A tyrosine sits midway along one helix of the target, amid a strip of leucine and isoleucine side chains bordered by charged residues and a nearby loop. The target was a Focal_AT domain-containing protein from Strongyloidea, possibly just one domain of it, and the binder was a 65-residue minibinder. All structures and changes in binding described here came from computation, not experiment.

Target sequence: MIPQTGESYDKAIAQLKSQYQEPIRIITQMIKKLKSMKQCPNDYRSLRNNLNDIQAMLATLEKQGEIVNTTNMRTMVLETFSKEIQDEMAKKEFDSGSLWSMTNLLDNLSTAIRRKEHVDNRRDPVQGEPQIFSINVTVVSNL

Starting binder: SADEDEERLRELKAWLADLKELKQFKLAALGSATPEQRRRLEEAIEMIEAVRPAVIREYRRRRRQ

A model of the two together, with the target as the first chain:
Amino acid sequence: MIPQTGESYDKAIAQLKSQYQEPIRIITQMIKKLKSMKQCPNDYRSLRNNLNDIQAMLATLEKQGEIVNTTNMRTMVLETFSKEIQDEMAKKEFDSGSLWSMTNLLDNLSTAIRRKEHVDNRRDPVQGEPQIFSINVTVVSNL
Amino acid sequence: SADEDEERLRELKAWLADLKELKQFKLAALGSATPEQRRRLEEAIEMIEAVRPAVIREYRRRRRQ
Repeated sequence: MIPQTGESYDKAIAQLKSQYQEPIRIITQMIKKLKSMKQCPNDYRSLRNNLNDIQAMLATLEKQGEIVNTTNMRTMVLETFSKEIQDEMAKKEFDSGSLWSMTNLLDNLSTAIRRKEHVDNRRDPVQGEPQIFSINVTVVSNL
Repeated sequence: SADEDEERLRELKAWLADLKELKQFKLAALGSATPEQRRRLEEAIEMIEAVRPAVIREYRRRRRQ
């Protein structure tokens, strides 16, 4: 007697695991994380860190073959940002006259965050400013 | 071993939960899909539906052991 049932099925399930389980687990974990992320604070550093995290997560999803440029995904991404940024993105998208791709959304988020850094540095010039070595030169004014 | 069998059952249940969640996520994406996105989403949903019965059968088989 040569039983084939349990052993043949275990081999088939192992093939399914090797082909599908790891990518599905990675994708599902990223989606769960996106859904669970709280709205980040509206300061420059929090917004920049959040954008970096989002871009890394989207890169991971794209590596696994997931379609990221969907309305559902863009909504989940946008909802992780401060309400102020969300309102700004909604206004910019409306003014653009077209529906944004994920790339457009991320570019506009990056621009808004850089603008926020500029504004914050004017109020608090120590915040987020890199140390730059400079050679003092004679200041020429009105000449 | 009994510990290994319990771990495999937990793994299969987690896999079934992941398949269900991923299917729901892809179904939600269909509402705004372009024709190309729709084709890819439908292919992914078909794959999930093809894999899911095999995982259910394995879960039931191990549970009876």

In the starting model, the binder's first helix ran from target K17 past T28 and I31 to T71. Its second helix ran back from the loop around target I67, over Y20, to D10. Every swap below is in the binder, and each variant was built on and compared with the running best.

The first variant, M47L/V51I, was predicted to boost binding greatly. Both positions lay on the second helix against target Y20, and both new side chains kept that contact, although position 51 lost target L16. Leucine and isoleucine may fit the aromatic ring more snugly, but the contacts alone did not explain the gain. This variant became the running best.

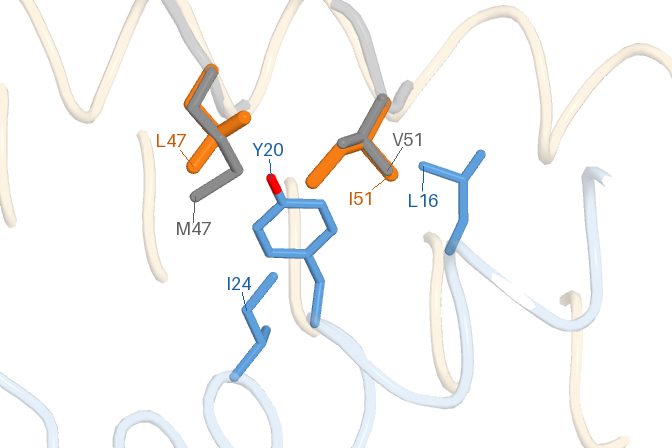
M47L/V51I near target L16, Y20 and I24, with old side chains in gray, new ones in orange and target residues in blue. Here and below, any dashes link polar atoms that lie close in one sampled model; the text follows the consensus of the predictions, so the two can differ.

I51V was predicted to be strongly deleterious. Isoleucine had rested against target Y20, whereas with valine restored the binder could not be placed reliably. The extra carbon at 51 therefore seemed important, at least with L47 present, and I51 stayed.

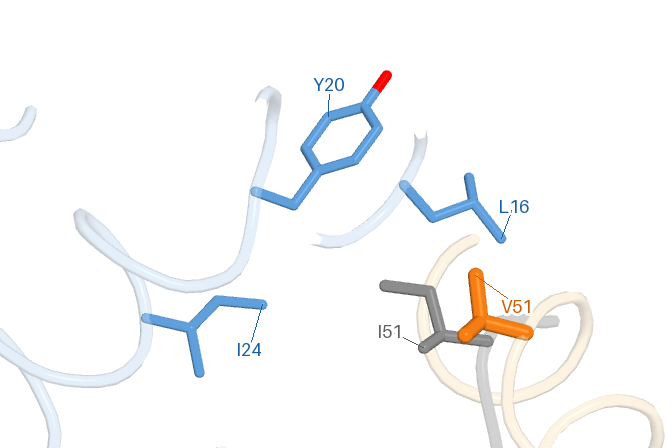
I51V beside target L16, Y20 and I24.

S32T/L47I was predicted to be neutral. At the end of the first helix, threonine traded serine's hydrogen bond with target T71 for simple contact, while I47 met target Y20 as leucine had. Both positions appeared to tolerate a close relative, and neither swap was kept.

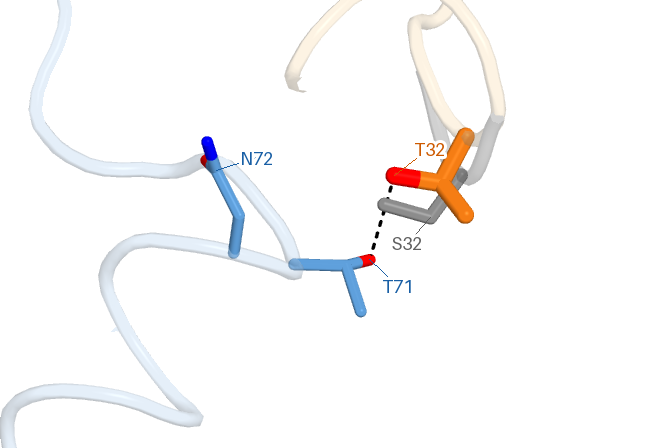
S32T with target T71 and N72.

For E21I, the prediction was diminished binding. This first-helix glutamate had lain against target T28 and K32 and formed a salt bridge with the lysine. Isoleucine touched both residues but could not pair with the charge, a likely reason for the loss.

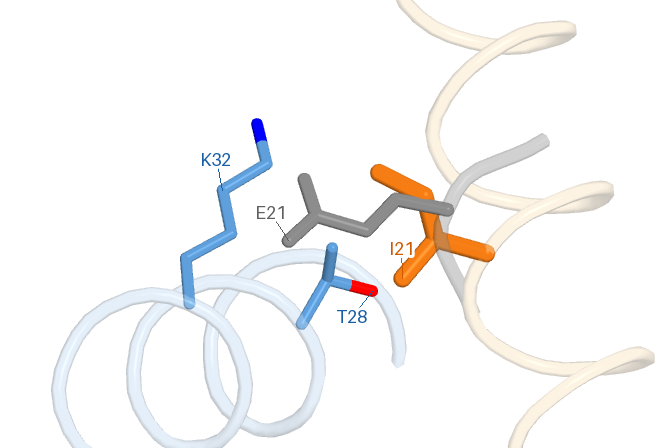
E21I next to target T28 and K32.

W15Q was predicted to diminish binding sharply. The first-helix tryptophan had covered target L16, K17 and Q21, but glutamine held no lasting contact. The binder shifted, losing the salt bridge from its E11 to target K17 and the hydrogen bond from its S32 to target T71. The broad ring probably helped seat the whole helix.

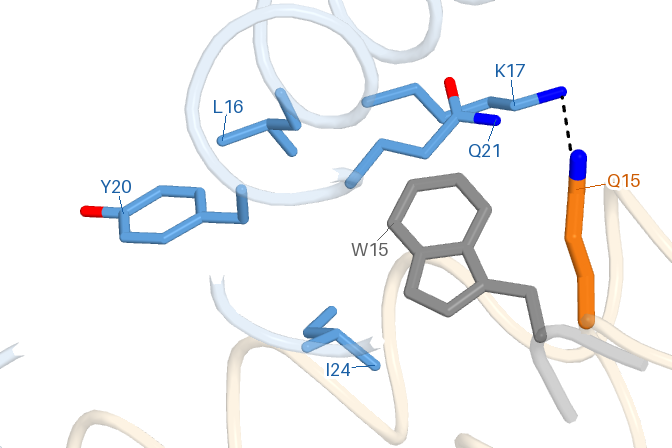
W15Q facing target L16, K17, Y20, Q21 and I24.

W15Q/A50L was likewise predicted to be very deleterious. Here Q15 hydrogen-bonded to target K17, and L50 on the second helix reached target I13 and L16, where alanine had made no stable contact. Binder I51, however, lost target Y20. The new contacts apparently could not make up for the missing ring.

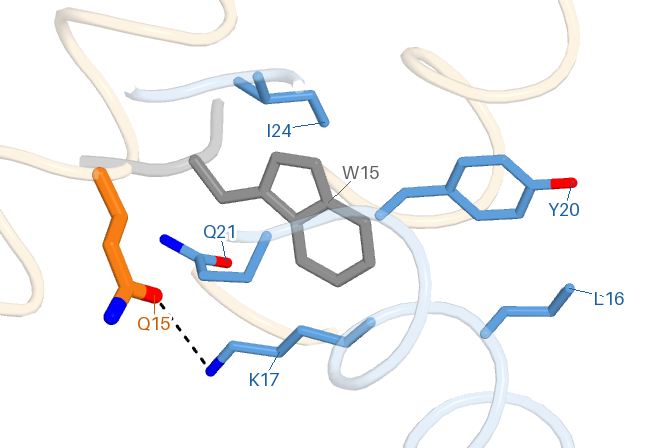
W15Q, from the double variant, with target L16, K17, Y20, Q21 and I24.

W15F/R57L left predicted binding about unchanged. Phenylalanine retained only target Q21 of the tryptophan's three partners, and leucine took over the arginine's contact with target Y9. Set beside the glutamine variants, this suggested that an aromatic ring at 15 mattered more than tryptophan itself, though R57L could have masked a cost. The running best stood.

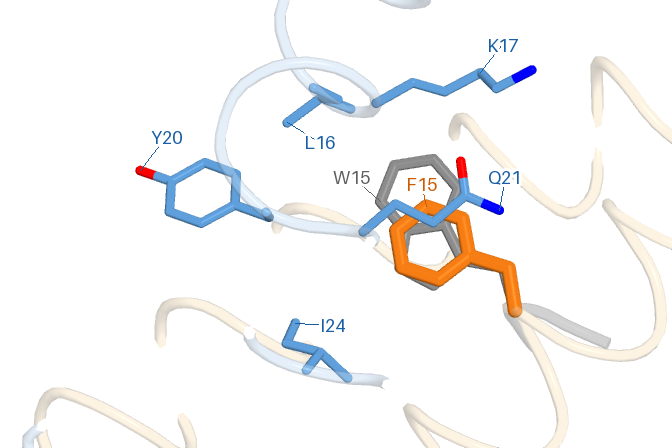
W15F alongside target L16, K17, Y20, Q21 and I24.

L47V was also predicted to be neutral and was not adopted. Valine still reached target Y20. Position 47 thus accepted a shorter hydrophobic side chain, unlike position 51 one turn along the same helix.

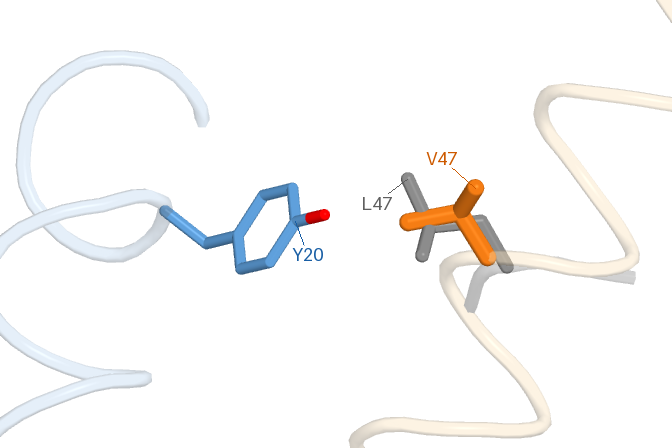
L47V beside target Y20.

A large drop in binding was predicted for D18Q/R40L. The first-helix aspartate had sat against target T28, whereas glutamine only grazed I24, R25 and T28, and binder E21 lost T28 too. On the second helix, L40 kept the arginine's contact with target I67. The visible damage centred on position 18, but either swap could have contributed.

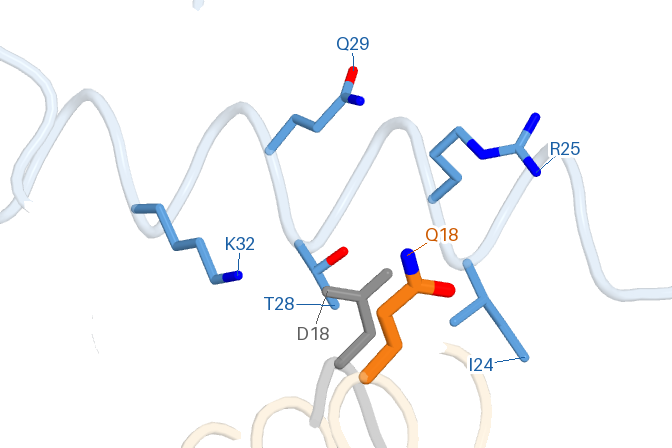
D18Q among target I24, R25, T28, Q29 and K32.

D18I/E58W was predicted to be highly deleterious. Besides replacing the aspartate at target T28, it removed a second-helix glutamate that had touched target Y9 and I13 and lain near the like-charged D10. The model found no dependable placement for this variant, so the cause remained uncertain.

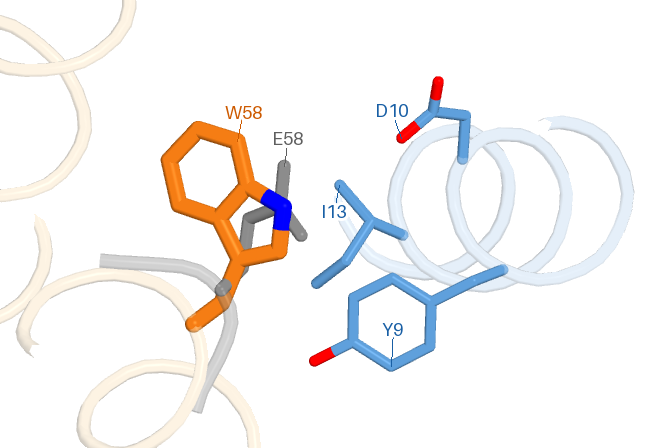
E58W near target Y9, D10 and I13, with the variant laid onto the earlier design's pose.

Q37R/E58K was predicted to diminish binding severely. Early in the second helix, Q37 had leaned on target I67 and hydrogen-bonded to the backbone of target N69. Lysine at 58 could in principle complement target D10, but the placement was again too uncertain to read new contacts or separate the swaps.

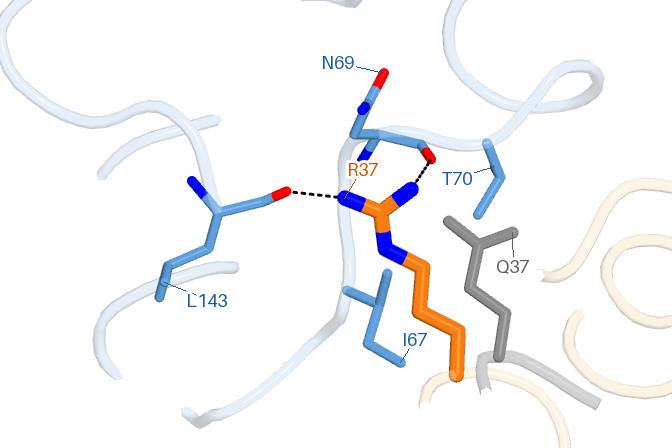
Q37R with target I67, N69, T70 and L143.

E21K/R61K was predicted to be strongly deleterious. K21 still touched target T28 but put a positive charge beside target K32, turning attraction into probable repulsion. Near the binder's C-terminus, K61 merely brushed target G6 and D10, where arginine had formed a salt bridge with D10. Two charge pairs vanished together, so neither loss could take all the blame.

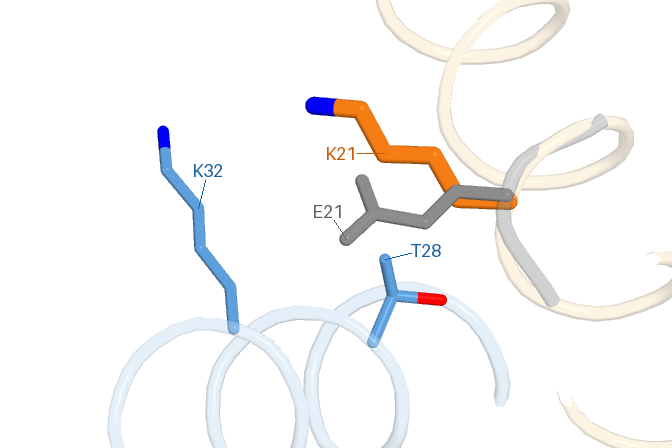
E21K facing target T28 and K32.

E21D/E58L was predicted to diminish binding. Aspartate kept the negative charge but seemed too short, holding neither target T28 nor K32. L58 spread across target Y9, A12, I13 and L16 and made a backbone hydrogen bond with Y9, while binder R57 lost target Y9 and R61 lost its salt bridge to target D10. More hydrophobic contact at one position did not make a better design overall.

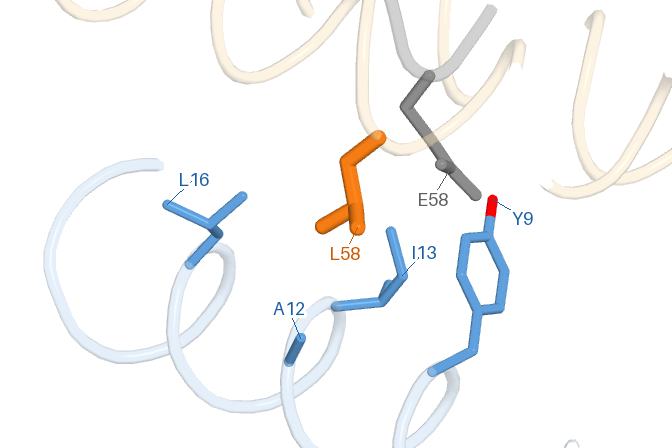
E58L with target Y9, A12, I13 and L16, the old binder laid onto the new pose.

K26H was predicted to be highly beneficial. The first-helix lysine had formed a salt bridge with E66 in the target's loop, and histidine both hydrogen-bonded to that glutamate and lay against it. Binder L19, L22 and F25 also gained contacts with target I24, I27 and K35, respectively. The compact ring may have let the helix settle closer. This became the running best, carrying L47 and I51 with it.

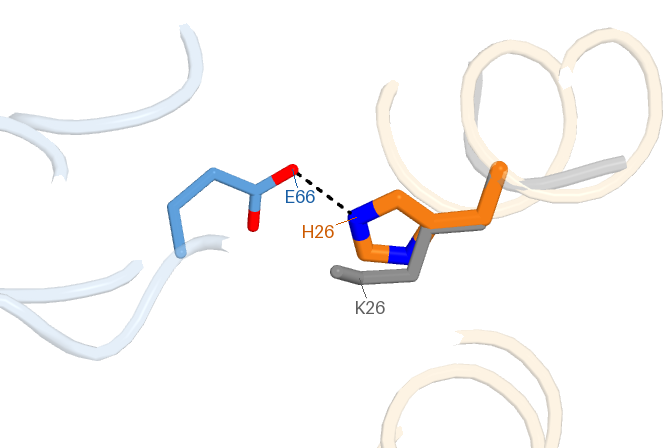
K26H beside target E66.

With A54S/E58K, binding was predicted to diminish greatly. On the second helix, A54 had touched target Y9 and E58 had touched target I13, but neither replacement kept a steady partner. Binder E11 also lost its salt bridge to target K17, and W15 lost target L16. Lysine at 58 had again failed to deliver a useful pairing with target D10, though it was never tried alone.

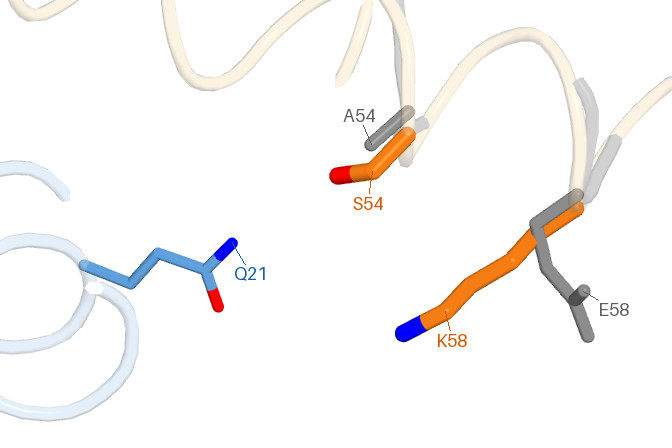
A54S/E58K with target Q21, the old binder laid onto the new pose.

F25L/R57Q was predicted to be very deleterious. On the first helix, F25 had nestled among target I31, K35, M73 and M76. Leucine kept only I31, adding a backbone hydrogen bond with target N72, and binder L19, E21 and L22 each lost a contact. Since Q57 still touched target Y9, an underfilled pocket at 25 was the likelier cause, although the pairing left this unproven.

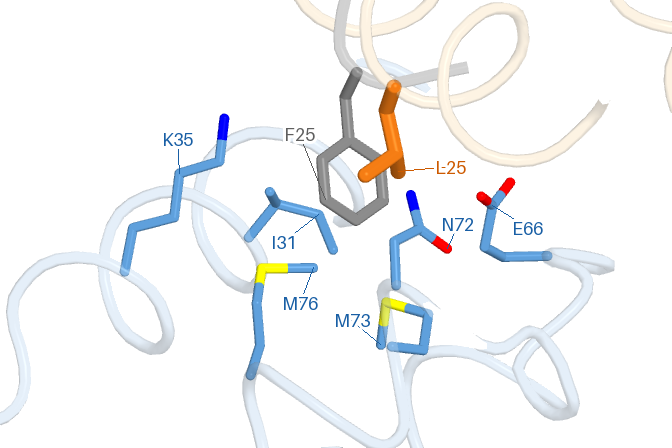
F25L amid target I31, K35, E66, N72, M73 and M76.

D18G was predicted to diminish binding steeply. Glycine scarcely reached target T28, and binder Q37 lost its contact with target I67. Glycine both removes the side chain and tends to loosen a helix, and either effect could have contributed. D18 was retained.

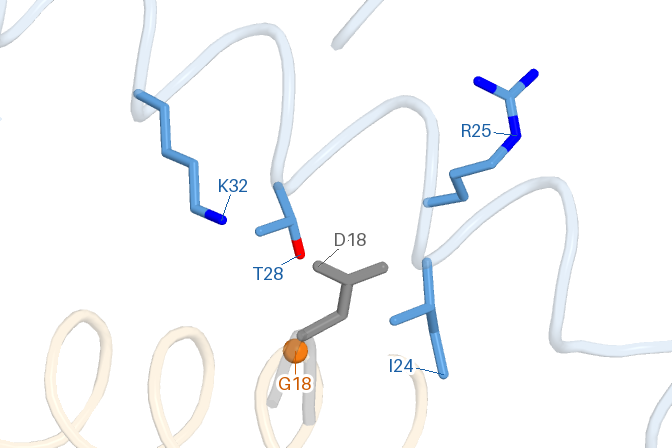
D18G near target I24, R25, T28 and K32.

The best design overall was M47L/V51I/K26H, with a confidently modelled interface and much better predicted binding than the start.

Final binder: SADEDEERLRELKAWLADLKELKQFHLAALGSATPEQRRRLEEAIELIEAIRPAVIREYRRRRRQ

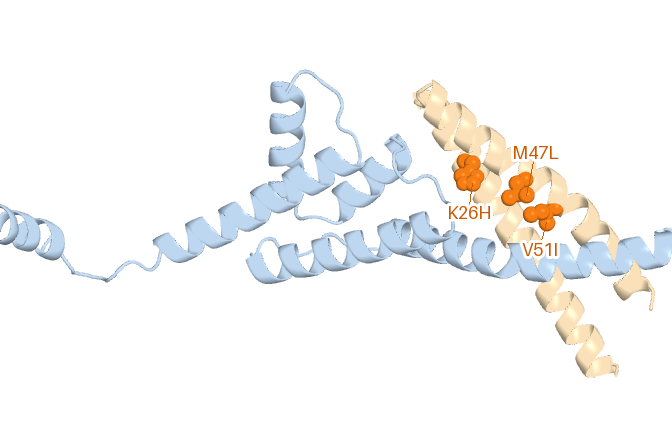
The whole final complex, with the target in pale blue, the binder in pale orange and the side chains that differ from the start as orange spheres.

For this target, the predictions favored hydrophobic cover over its Y20, with isoleucine at binder position 51 and leucine, isoleucine or valine at 47. They favored an aromatic ring at binder 15, by target L16, K17 and Q21, and histidine over lysine at 26, against target E66. Phenylalanine at binder 25, in the pocket lined by target I31, M73 and M76, also looked worth keeping. Near target T28 and K32, they preferred aspartate at binder 18 and the longer glutamate at 21.

The clearest swaps to avoid were valine at 51, glutamine at 15, glycine at 18 and isoleucine at 21, and lysine facing target K32 also looked unfavorable. Every variant that replaced binder E58 was predicted to bind less well, though always with a second swap, so its like charge with target D10 was not by itself a good reason to remove it.